# Substitutions in a minibinder against universal stress protein UspE

The target was universal stress protein UspE from Planctomycetia.

Target sequence: MASLFNHLLVPLDFTPKNAAALRVALDMAKQNNARVTLMHVVETIDYADDEEIAAFYETLKKRARAKLESYAESFHDAKLSVAVKIVMGKTSRGIVSYAMQKDIDLVILSSHKVKLDEAPKGWATLSYQVSILCQCPVLLVK

Starting binder sequence: NISSISVEDLSPEELKKVRKFLRVLAEILILNGADEELIDEQIRGFRPEFRDELRRILRELRQ

This is the structural model for those sequences.
Amino acid sequence: MASLFNHLLVPLDFTPKNAAALRVALDMAKQNNARVTLMHVVETIDYADDEEIAAFYETLKKRARAKLESYAESFHDAKLSVAVKIVMGKTSRGIVSYAMQKDIDLVILSSHKVKLDEAPKGWATLSYQVSILCQCPVLLVK
Amino acid sequence: NISSISVEDLSPEELKKVRKFLRVLAEILILNGADEELIDEQIRGFRPEFRDELRRILRELRQ
């Protein structure tokens, strides 16, 4: 019987909250000898074609790639297959589309702890959106 | 080009375009969680009045 989790997607926004998701992803990949894709979405805004804005997006992509490659080192050290991916656009859409197109079988997201009397914020809203829209399992790491 | 142009050299129409550009840049910076180091790097070549305006817009958007 084939393993259930063979290709993991780990979207990252480079906050300290991502450390928990990365730890879980590494452990699961070791146990399943899974491929891992570390992803970042550079968020974009509709605006007239502008060379300075385009250059700024390239700066964001370059910085994101360097950070993703740094995170990939622990996966390389564990002799796991790891890739880095940068997507431009809206974060939830980028995650869901990539997971579908590449047959990702688990998405691992960091999530904030949410108290019962608090409204969800930022990253928690993303986690909710991805969980509803993805056709594969989504693991929320708190 | 923002780096070489002062407010006195711009027509009202040109100034309006620069201010819209600064707002779009500020929104992209916020959306992507830019830290102070990245913000400073991006605006280092701007004239002081435009750096100040970008910082003001960032404060507004963070509220």
């Amino acid at each position: 019987m084939a393993s259930l989790f063979n290709h993991l997607l780990v979207p990252l926004d480079f906050t300290p909250k991502n450390a928990a998701a990365l730890r879980v992803a590494l452990d699961m990949a070791k146990q399943n000898n899974a491929r891992v894709t570390l992803m970042h979405v550079v968020e974009t805004i509709d605006y007239a074609d502008d060379e300075e804005i385009a250059a700024f997006y390239e700066t964001l992509k370059k910085r994101a790639r360097a950070k993703l490659e740094s995170y990939a080192e622990s996966f390389h050290d564990a002799k796991l297959s790891v890739a880095v991916k940068i997507v431009m656009g809206k974060t939830s859409r980028g995650i869901v589309s990539y997971a579908m197109q590449k047959d990702i079988d688990l998405v691992i997201l960091s999530s904030h702890k949410v108290k019962l009397d608090e409204a969800p914020k930022g990253w928690a809203t993303l986690s909710y959106q991805v969980s509803i829209l993805c056709q594969c399992p989504v693991l929320l790491v708190k | 080009n923002i780096s070489s142009i002062s407010v006195e050299d711009l027509s009202p129409e040109e100034l309006k375009k620069v201010r819209k550009f600064l707002r779009v840049l500020a929104e992209i910076l916020i959306l992507n969680g830019a830290d102070e180091e990245l913000i400073d790097e991006q605006i280092r070549g701007f004239r002081p009045e435009f750096r100040d305006e970008l910082r003001r817009i960032l404060r507004e958007l963070r509220q």

All structures and binding outcomes were computed predictions, and none was measured experimentally.

## The binder helices and target Ile45, Tyr47 and Phe56

Predicted binding with E27R/I28A worsened greatly relative to the starting design, which remained the baseline. In the binder's first helix, Glu27 had rested against target Ile45, and Ile28 against target Ile45, Ile53, Phe56 and Tyr57. The mutant could not be placed reliably on the target. Alanine was probably too small to cover this hydrophobic patch, although the charge reversal at position 27 may also have contributed.

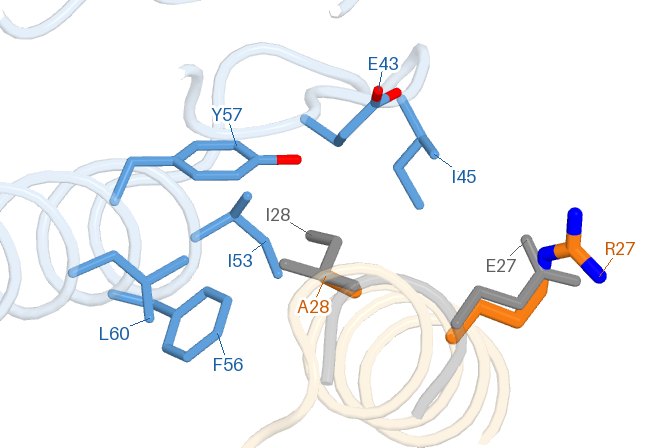
Binder substitutions I28A and E27R near target Ile45, Ile53, Phe56 and Tyr57, with old side chains in gray, new ones in orange and target residues in blue. The close-ups each come from a single predicted structure, whose polar contacts are dashed; the text follows the consensus of the predictions, so the two can differ.

The modelled effect of N1L/L38V on binding was strongly detrimental. Leu38, in the binder's second helix, had lain against target Phe56 and Arg63, whereas the shorter valine only grazed Arg63. The binder's N-terminal residue gave up a marginal contact with target Glu52. Binder Leu31 gained contact with target Thr44, but Lys20 and Val24 left target Tyr47 and Asp35 lost its salt bridge to target Arg63, suggesting a broader shift of the interface.

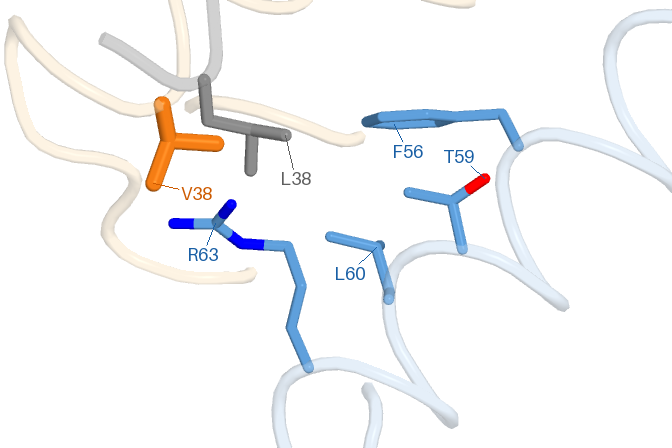
Binder substitution L38V beside target Phe56, Thr59, Leu60 and Arg63.

The complex formed with the binder bearing V24A/F46Y was predicted to be tighter than the baseline complex. Alanine at position 24 of the first helix preserved the contact with target Tyr47. Binder loop residue Phe46 had made no consistent contact, but tyrosine, which adds a hydroxyl group, packed against target Glu52 and hydrogen-bonded to it. That bond offered a plausible explanation, although neither substitution was tested alone. Both were carried into the new baseline.

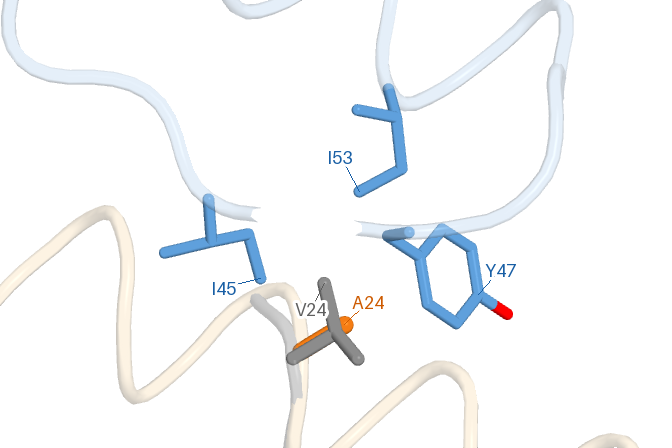
Binder substitution V24A beside target Ile45, Tyr47 and Ile53.

Computed binding with A24S/Q42E worsened sharply. Binder Ser24 touched target Ile53 instead of Tyr47, while Glu42, in the second helix, stayed against target Phe56 as glutamine had. Binder Glu27 gained a hydrogen bond to target Tyr47, but Phe21 parted from target Asp50 and Tyr46 from target Glu52. A hydroxyl and a charge beside hydrophobic side chains may have been costly to remove from water.

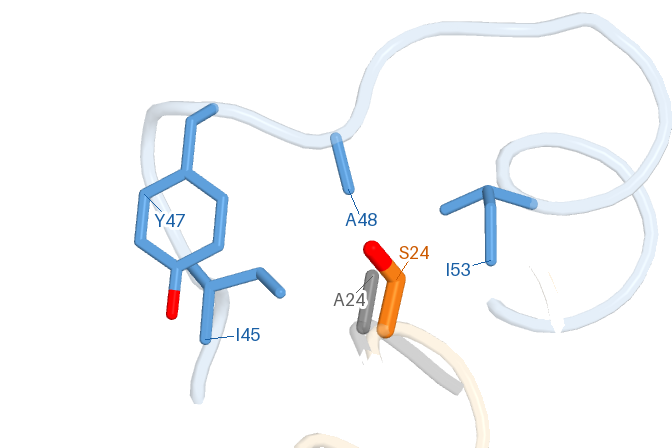
Binder substitution A24S with target Ile45, Tyr47, Ala48 and Ile53.

## The charged flanks at target Glu52 and Arg63

The effect of E27D/L38F on predicted binding was detrimental. Binder Asp27 still touched target Ile45, and Phe38 reached target Thr59 and Leu60 as well as Phe56 and Arg63. However, binder Asp35 lost its salt bridge to Arg63, and packing was lost between binder Phe21 and target Asp50 and between binder Tyr46 and target Glu52. The ring's wider reach apparently did not offset these changes.

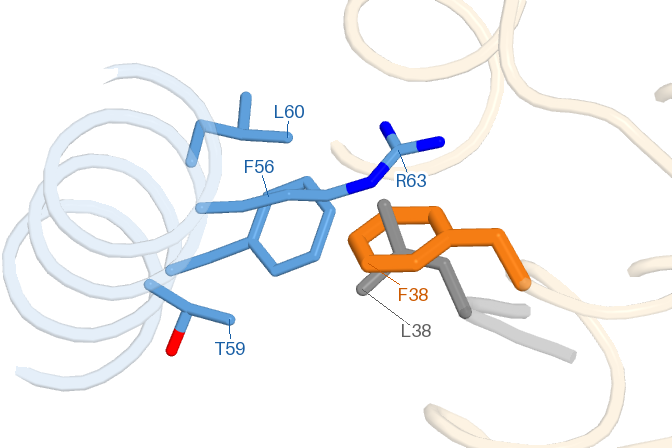
Binder substitution L38F with target Phe56, Thr59, Leu60 and Arg63.

The binder bearing F21P/D35E was expected to form a looser complex than the baseline. Phe21, in the first helix, had packed against target Asp50, Glu52 and Ile53, whereas proline only brushed target Tyr47, Asp50 and Ile53. In the loop between the binder helices, Glu35 did not reproduce the aspartate's salt bridge to target Arg63. Proline removes both the aromatic surface and a backbone hydrogen-bond donor, so it may have disturbed the helix as well as the packing.

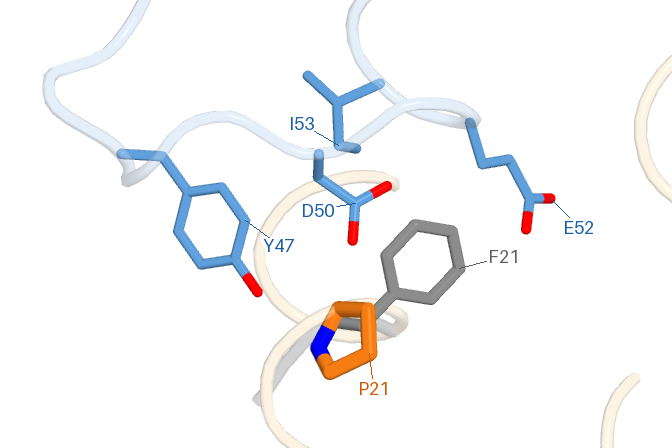
Binder substitution F21P near target Tyr47, Asp50, Glu52 and Ile53.

Predicted binding with D35E/R47P improved, and this mutant became the baseline. Neither new loop residue contacted the target consistently. Binder Glu37, in the second helix, took over the salt bridge to target Arg63 from position 35, and binder Ile2 replaced Tyr46 in packing against target Glu52. The gain may therefore have been indirect, perhaps through a loop stiffened by proline. Because D35E was tolerated here, F21P seemed the likelier liability in the preceding mutant.

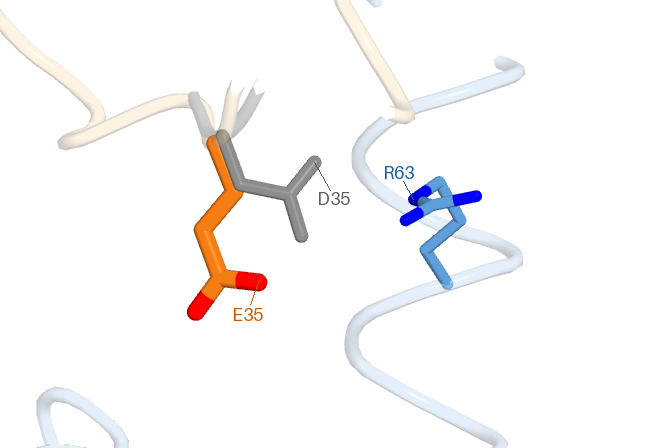
Binder substitution D35E with target Arg63.

## Binder Phe21, Asn32 and the surrounding helical face

The computed effect of F21I/N32E on binding was severely detrimental, and no reliable bound arrangement emerged. In the baseline, binder Phe21 supplemented its packing with a backbone hydrogen bond to target Tyr47. Asn32, also in the first helix, hydrogen-bonded to the backbone of target Glu43 and lay against Glu43 and Leu60. Glutamate lacks asparagine's amide donor and could have been repelled by Glu43, while isoleucine may have been a poor replacement for a flat ring.

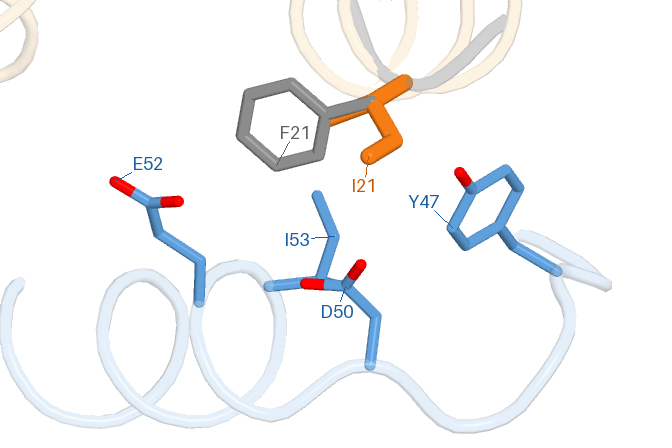
Binder substitution F21I, with the mutant superimposed on the baseline pose, near target Tyr47, Asp50, Glu52 and Ile53.

The complex with the A24L/L38E binder was predicted to be far looser than with the baseline. Binder Ala24 had touched target Tyr47, and Leu38 target Phe56 and Arg63, but the mutant's position was too uncertain to assign contacts. Leucine may have crowded position 24. Glutamate at 38, although complementary in charge to Arg63, would have replaced a nonpolar partner of Phe56.

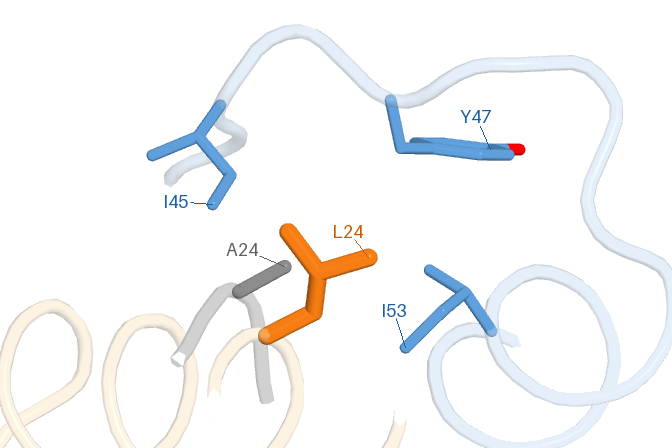
Binder substitution A24L near target Ile45, Tyr47 and Ile53.

Modelled binding with F21V/N32L worsened greatly, leaving no dependable placement on the target. Valine offered less surface than binder Phe21 had presented to target Asp50, Glu52 and Ile53. Leucine is close to asparagine in size, but its side chain cannot hydrogen-bond to the backbone of target Glu43. Either loss could have accounted for the outcome.

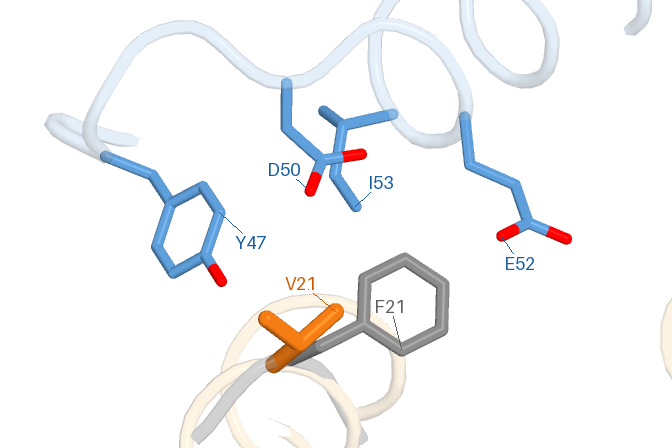
Binder substitution F21V, with the mutant overlaid on the baseline pose, beside target Tyr47, Asp50, Glu52 and Ile53.

The predicted effect of N32F/Q42F on binding was strongly unfavorable. Binder Phe32 touched target Leu60 and Ala64 but lost the hydrogen bond and packing with Glu43. Phe42 kept the contact with target Phe56 and added Thr59 and Leu60. Meanwhile, binder Leu38 left Phe56, and Glu37 lost its salt bridge to target Arg63. The added aromatic bulk appeared to displace interactions worth more than those it created.

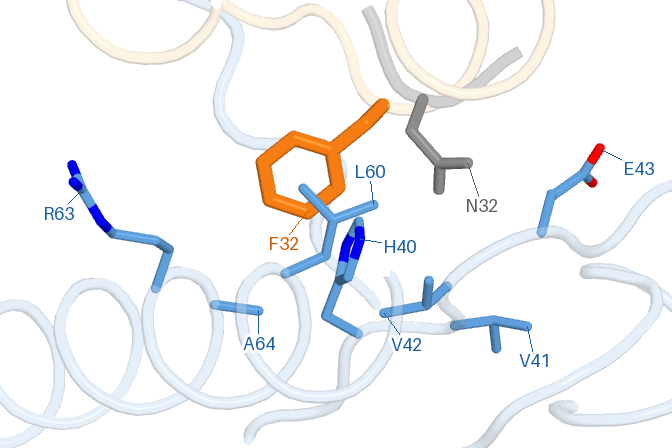
Binder substitution N32F with target Val42, Glu43, Leu60, Arg63 and Ala64.

## The binder N terminus and the target surface from Ile45 to Arg63

The binder bearing N1Y/E37D was computed to form a looser complex than the baseline. Tyr1 only skimmed target Glu52, as asparagine had, and the shorter Asp37 retained the salt bridge to target Arg63. The contacts did not explain this result.

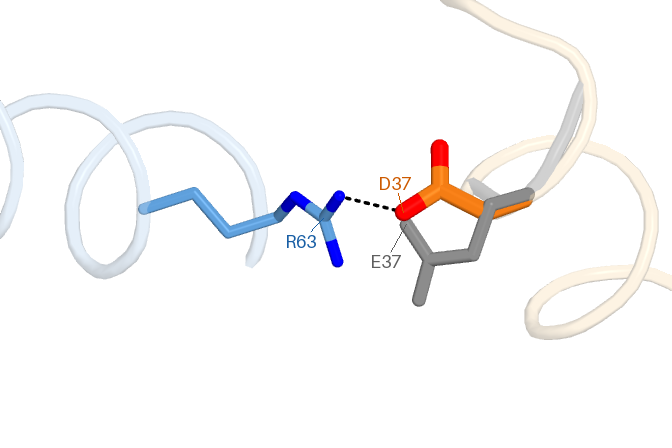
Binder substitution E37D beside target Arg63.

Binding with I28M/L38F was predicted to worsen substantially. Binder Met28 retained target Ile45, Phe56 and Tyr57 but not Ile53, and Phe38 lay against target Thr59, Leu60 and Arg63 but not Phe56. Binder Glu27 and Leu29 also lost contact with Ile45 and Phe56, respectively, and Glu37 no longer paired with Arg63. Since both replacements were hydrophobic, side-chain shape probably mattered as well as nonpolar character.

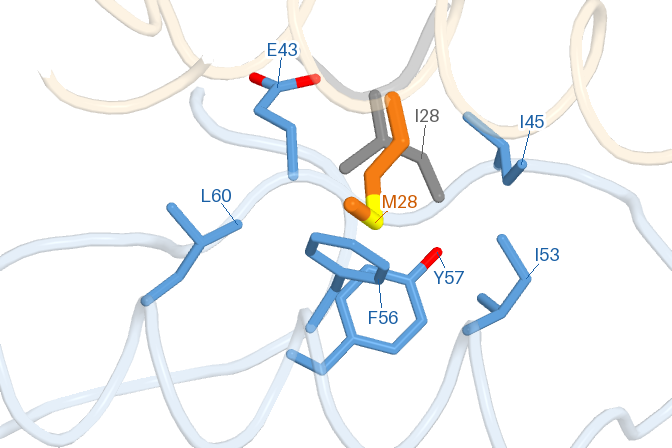
Binder substitution I28M among target Ile45, Ile53, Phe56 and Tyr57.

The effect of I2T/L38R on modelled binding was highly detrimental, and the binding mode became uncertain. Ile2, in the binder's N-terminal loop, had packed against target Glu52 and made a backbone hydrogen bond with it; threonine offered less nonpolar surface there. Arginine at 38 would have brought a positive charge to the site where leucine met target Phe56 and Arg63, possibly repelling the latter.

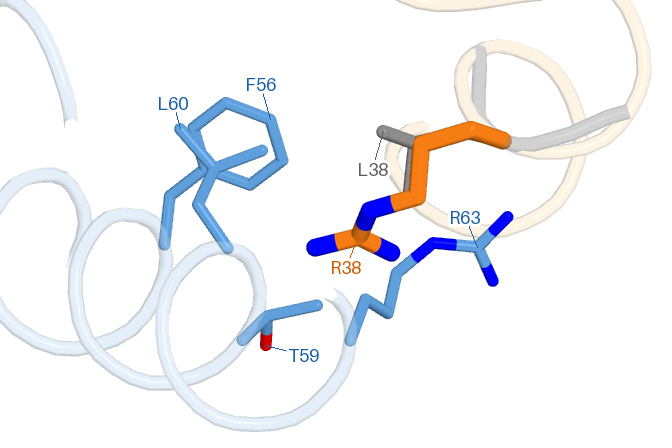
Binder substitution L38R, with the mutant superimposed on the baseline pose, near target Phe56, Thr59, Leu60 and Arg63.

The complex containing the A24Y/E37Q binder was expected to be much looser than the baseline complex. Binder Tyr24 reached target Ile45 and Ile53 in addition to Tyr47, but Ile2 separated from target Glu52 and Phe21 from target Asp50. Neutral Gln37 lost the salt bridge to target Arg63 and found no other stable partner. The large ring may have wedged the surfaces apart, though its effect could not be separated from that of the lost charge.

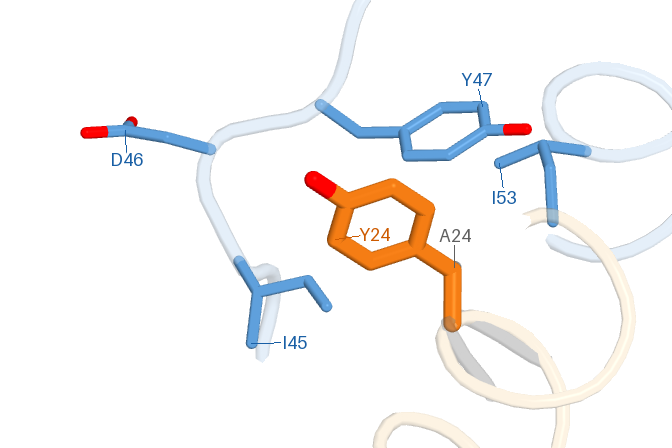
Binder substitution A24Y with target Ile45, Asp46, Tyr47 and Ile53.

Computed binding with F21Y/L38M worsened. Binder Tyr21 hydrogen-bonded to target Glu52 and still packed against Glu52 and Ile53, but gave up the Asp50 contact and the backbone hydrogen bond to Tyr47. Met38 touched target Leu60 in addition to Phe56 and Arg63, while binder Ile2 lost its packing against Glu52. The new hydrogen bond and the more flexible methionine apparently did not compensate for the losses.

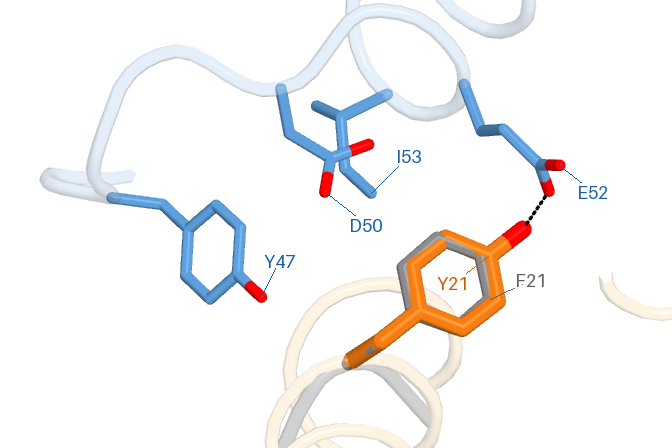
Binder substitution F21Y beside target Tyr47, Asp50, Glu52 and Ile53.

The predicted effect of L29I/A34V on binding was favorable, and both substitutions were retained. Ile29, in the binder's first helix, kept the contact with target Phe56, and loop residue Val34 reached the same ring, where alanine had made no lasting contact. Binder Leu38 exchanged Phe56 for target Thr59, Glu35 replaced Glu37 as the partner of target Arg63, and Ile2 no longer packed against target Glu52. Branched nonpolar side chains may together have enclosed Phe56 more snugly.

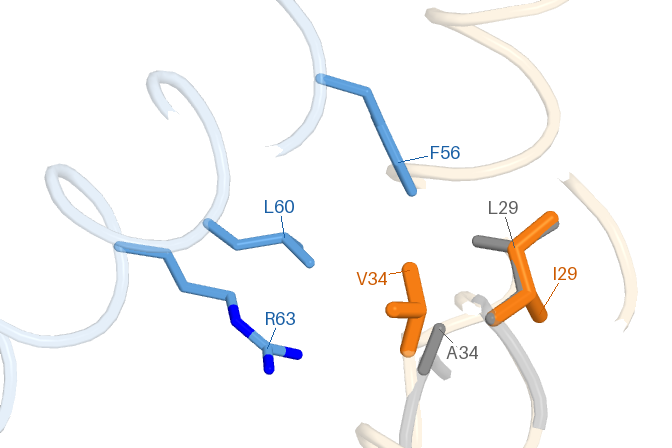
Binder substitutions L29I and A34V near target Phe56, Leu60 and Arg63.

## The complete interface

The best design carried V24A/L29I/A34V/D35E/F46Y/R47P. It was predicted to bind far better than the starting design, and its interface was modelled with confidence.

Final binder sequence: NISSISVEDLSPEELKKVRKFLRALAEIIILNGVEEELIDEQIRGYPPEFRDELRRILRELRQ

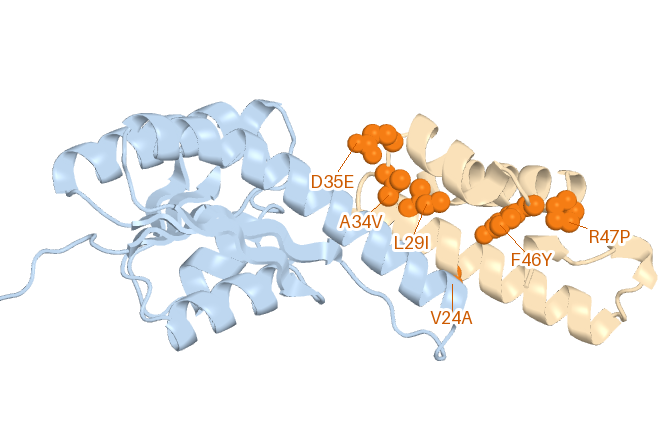
The whole final complex, with the target in pale blue, the binder in pale orange and side chains that differ from the start as orange spheres.

The predictions favored a closely fitted nonpolar face against target Ile45, Ile53, Phe56 and Tyr57. Binder Ile28 spanned this patch, while Leu25, Ile29, Val34 and the uncharged Gln42 gathered around Phe56. On either side, the models preferred phenylalanine at binder position 21, against target Asp50, Glu52 and Ile53, and asparagine at 32, hydrogen-bonded to the backbone of target Glu43. They also favored a small nonpolar residue at 24, facing target Tyr47, and leucine at 38. Every baseline supplied an acidic partner for target Arg63, ultimately Glu35, which also paired with target Lys67. Binder Tyr46 and Pro47 accompanied predicted gains but lay outside the final interface.

Because substitutions were made in pairs, preferences at single positions remained inferences. With that limit, the predictions argued against replacing binder Phe21, Ile28, Asn32 or Leu38, even with similar residues, against bulk or polarity at 24, and against charge or aromatic rings at 32, 38 and 42.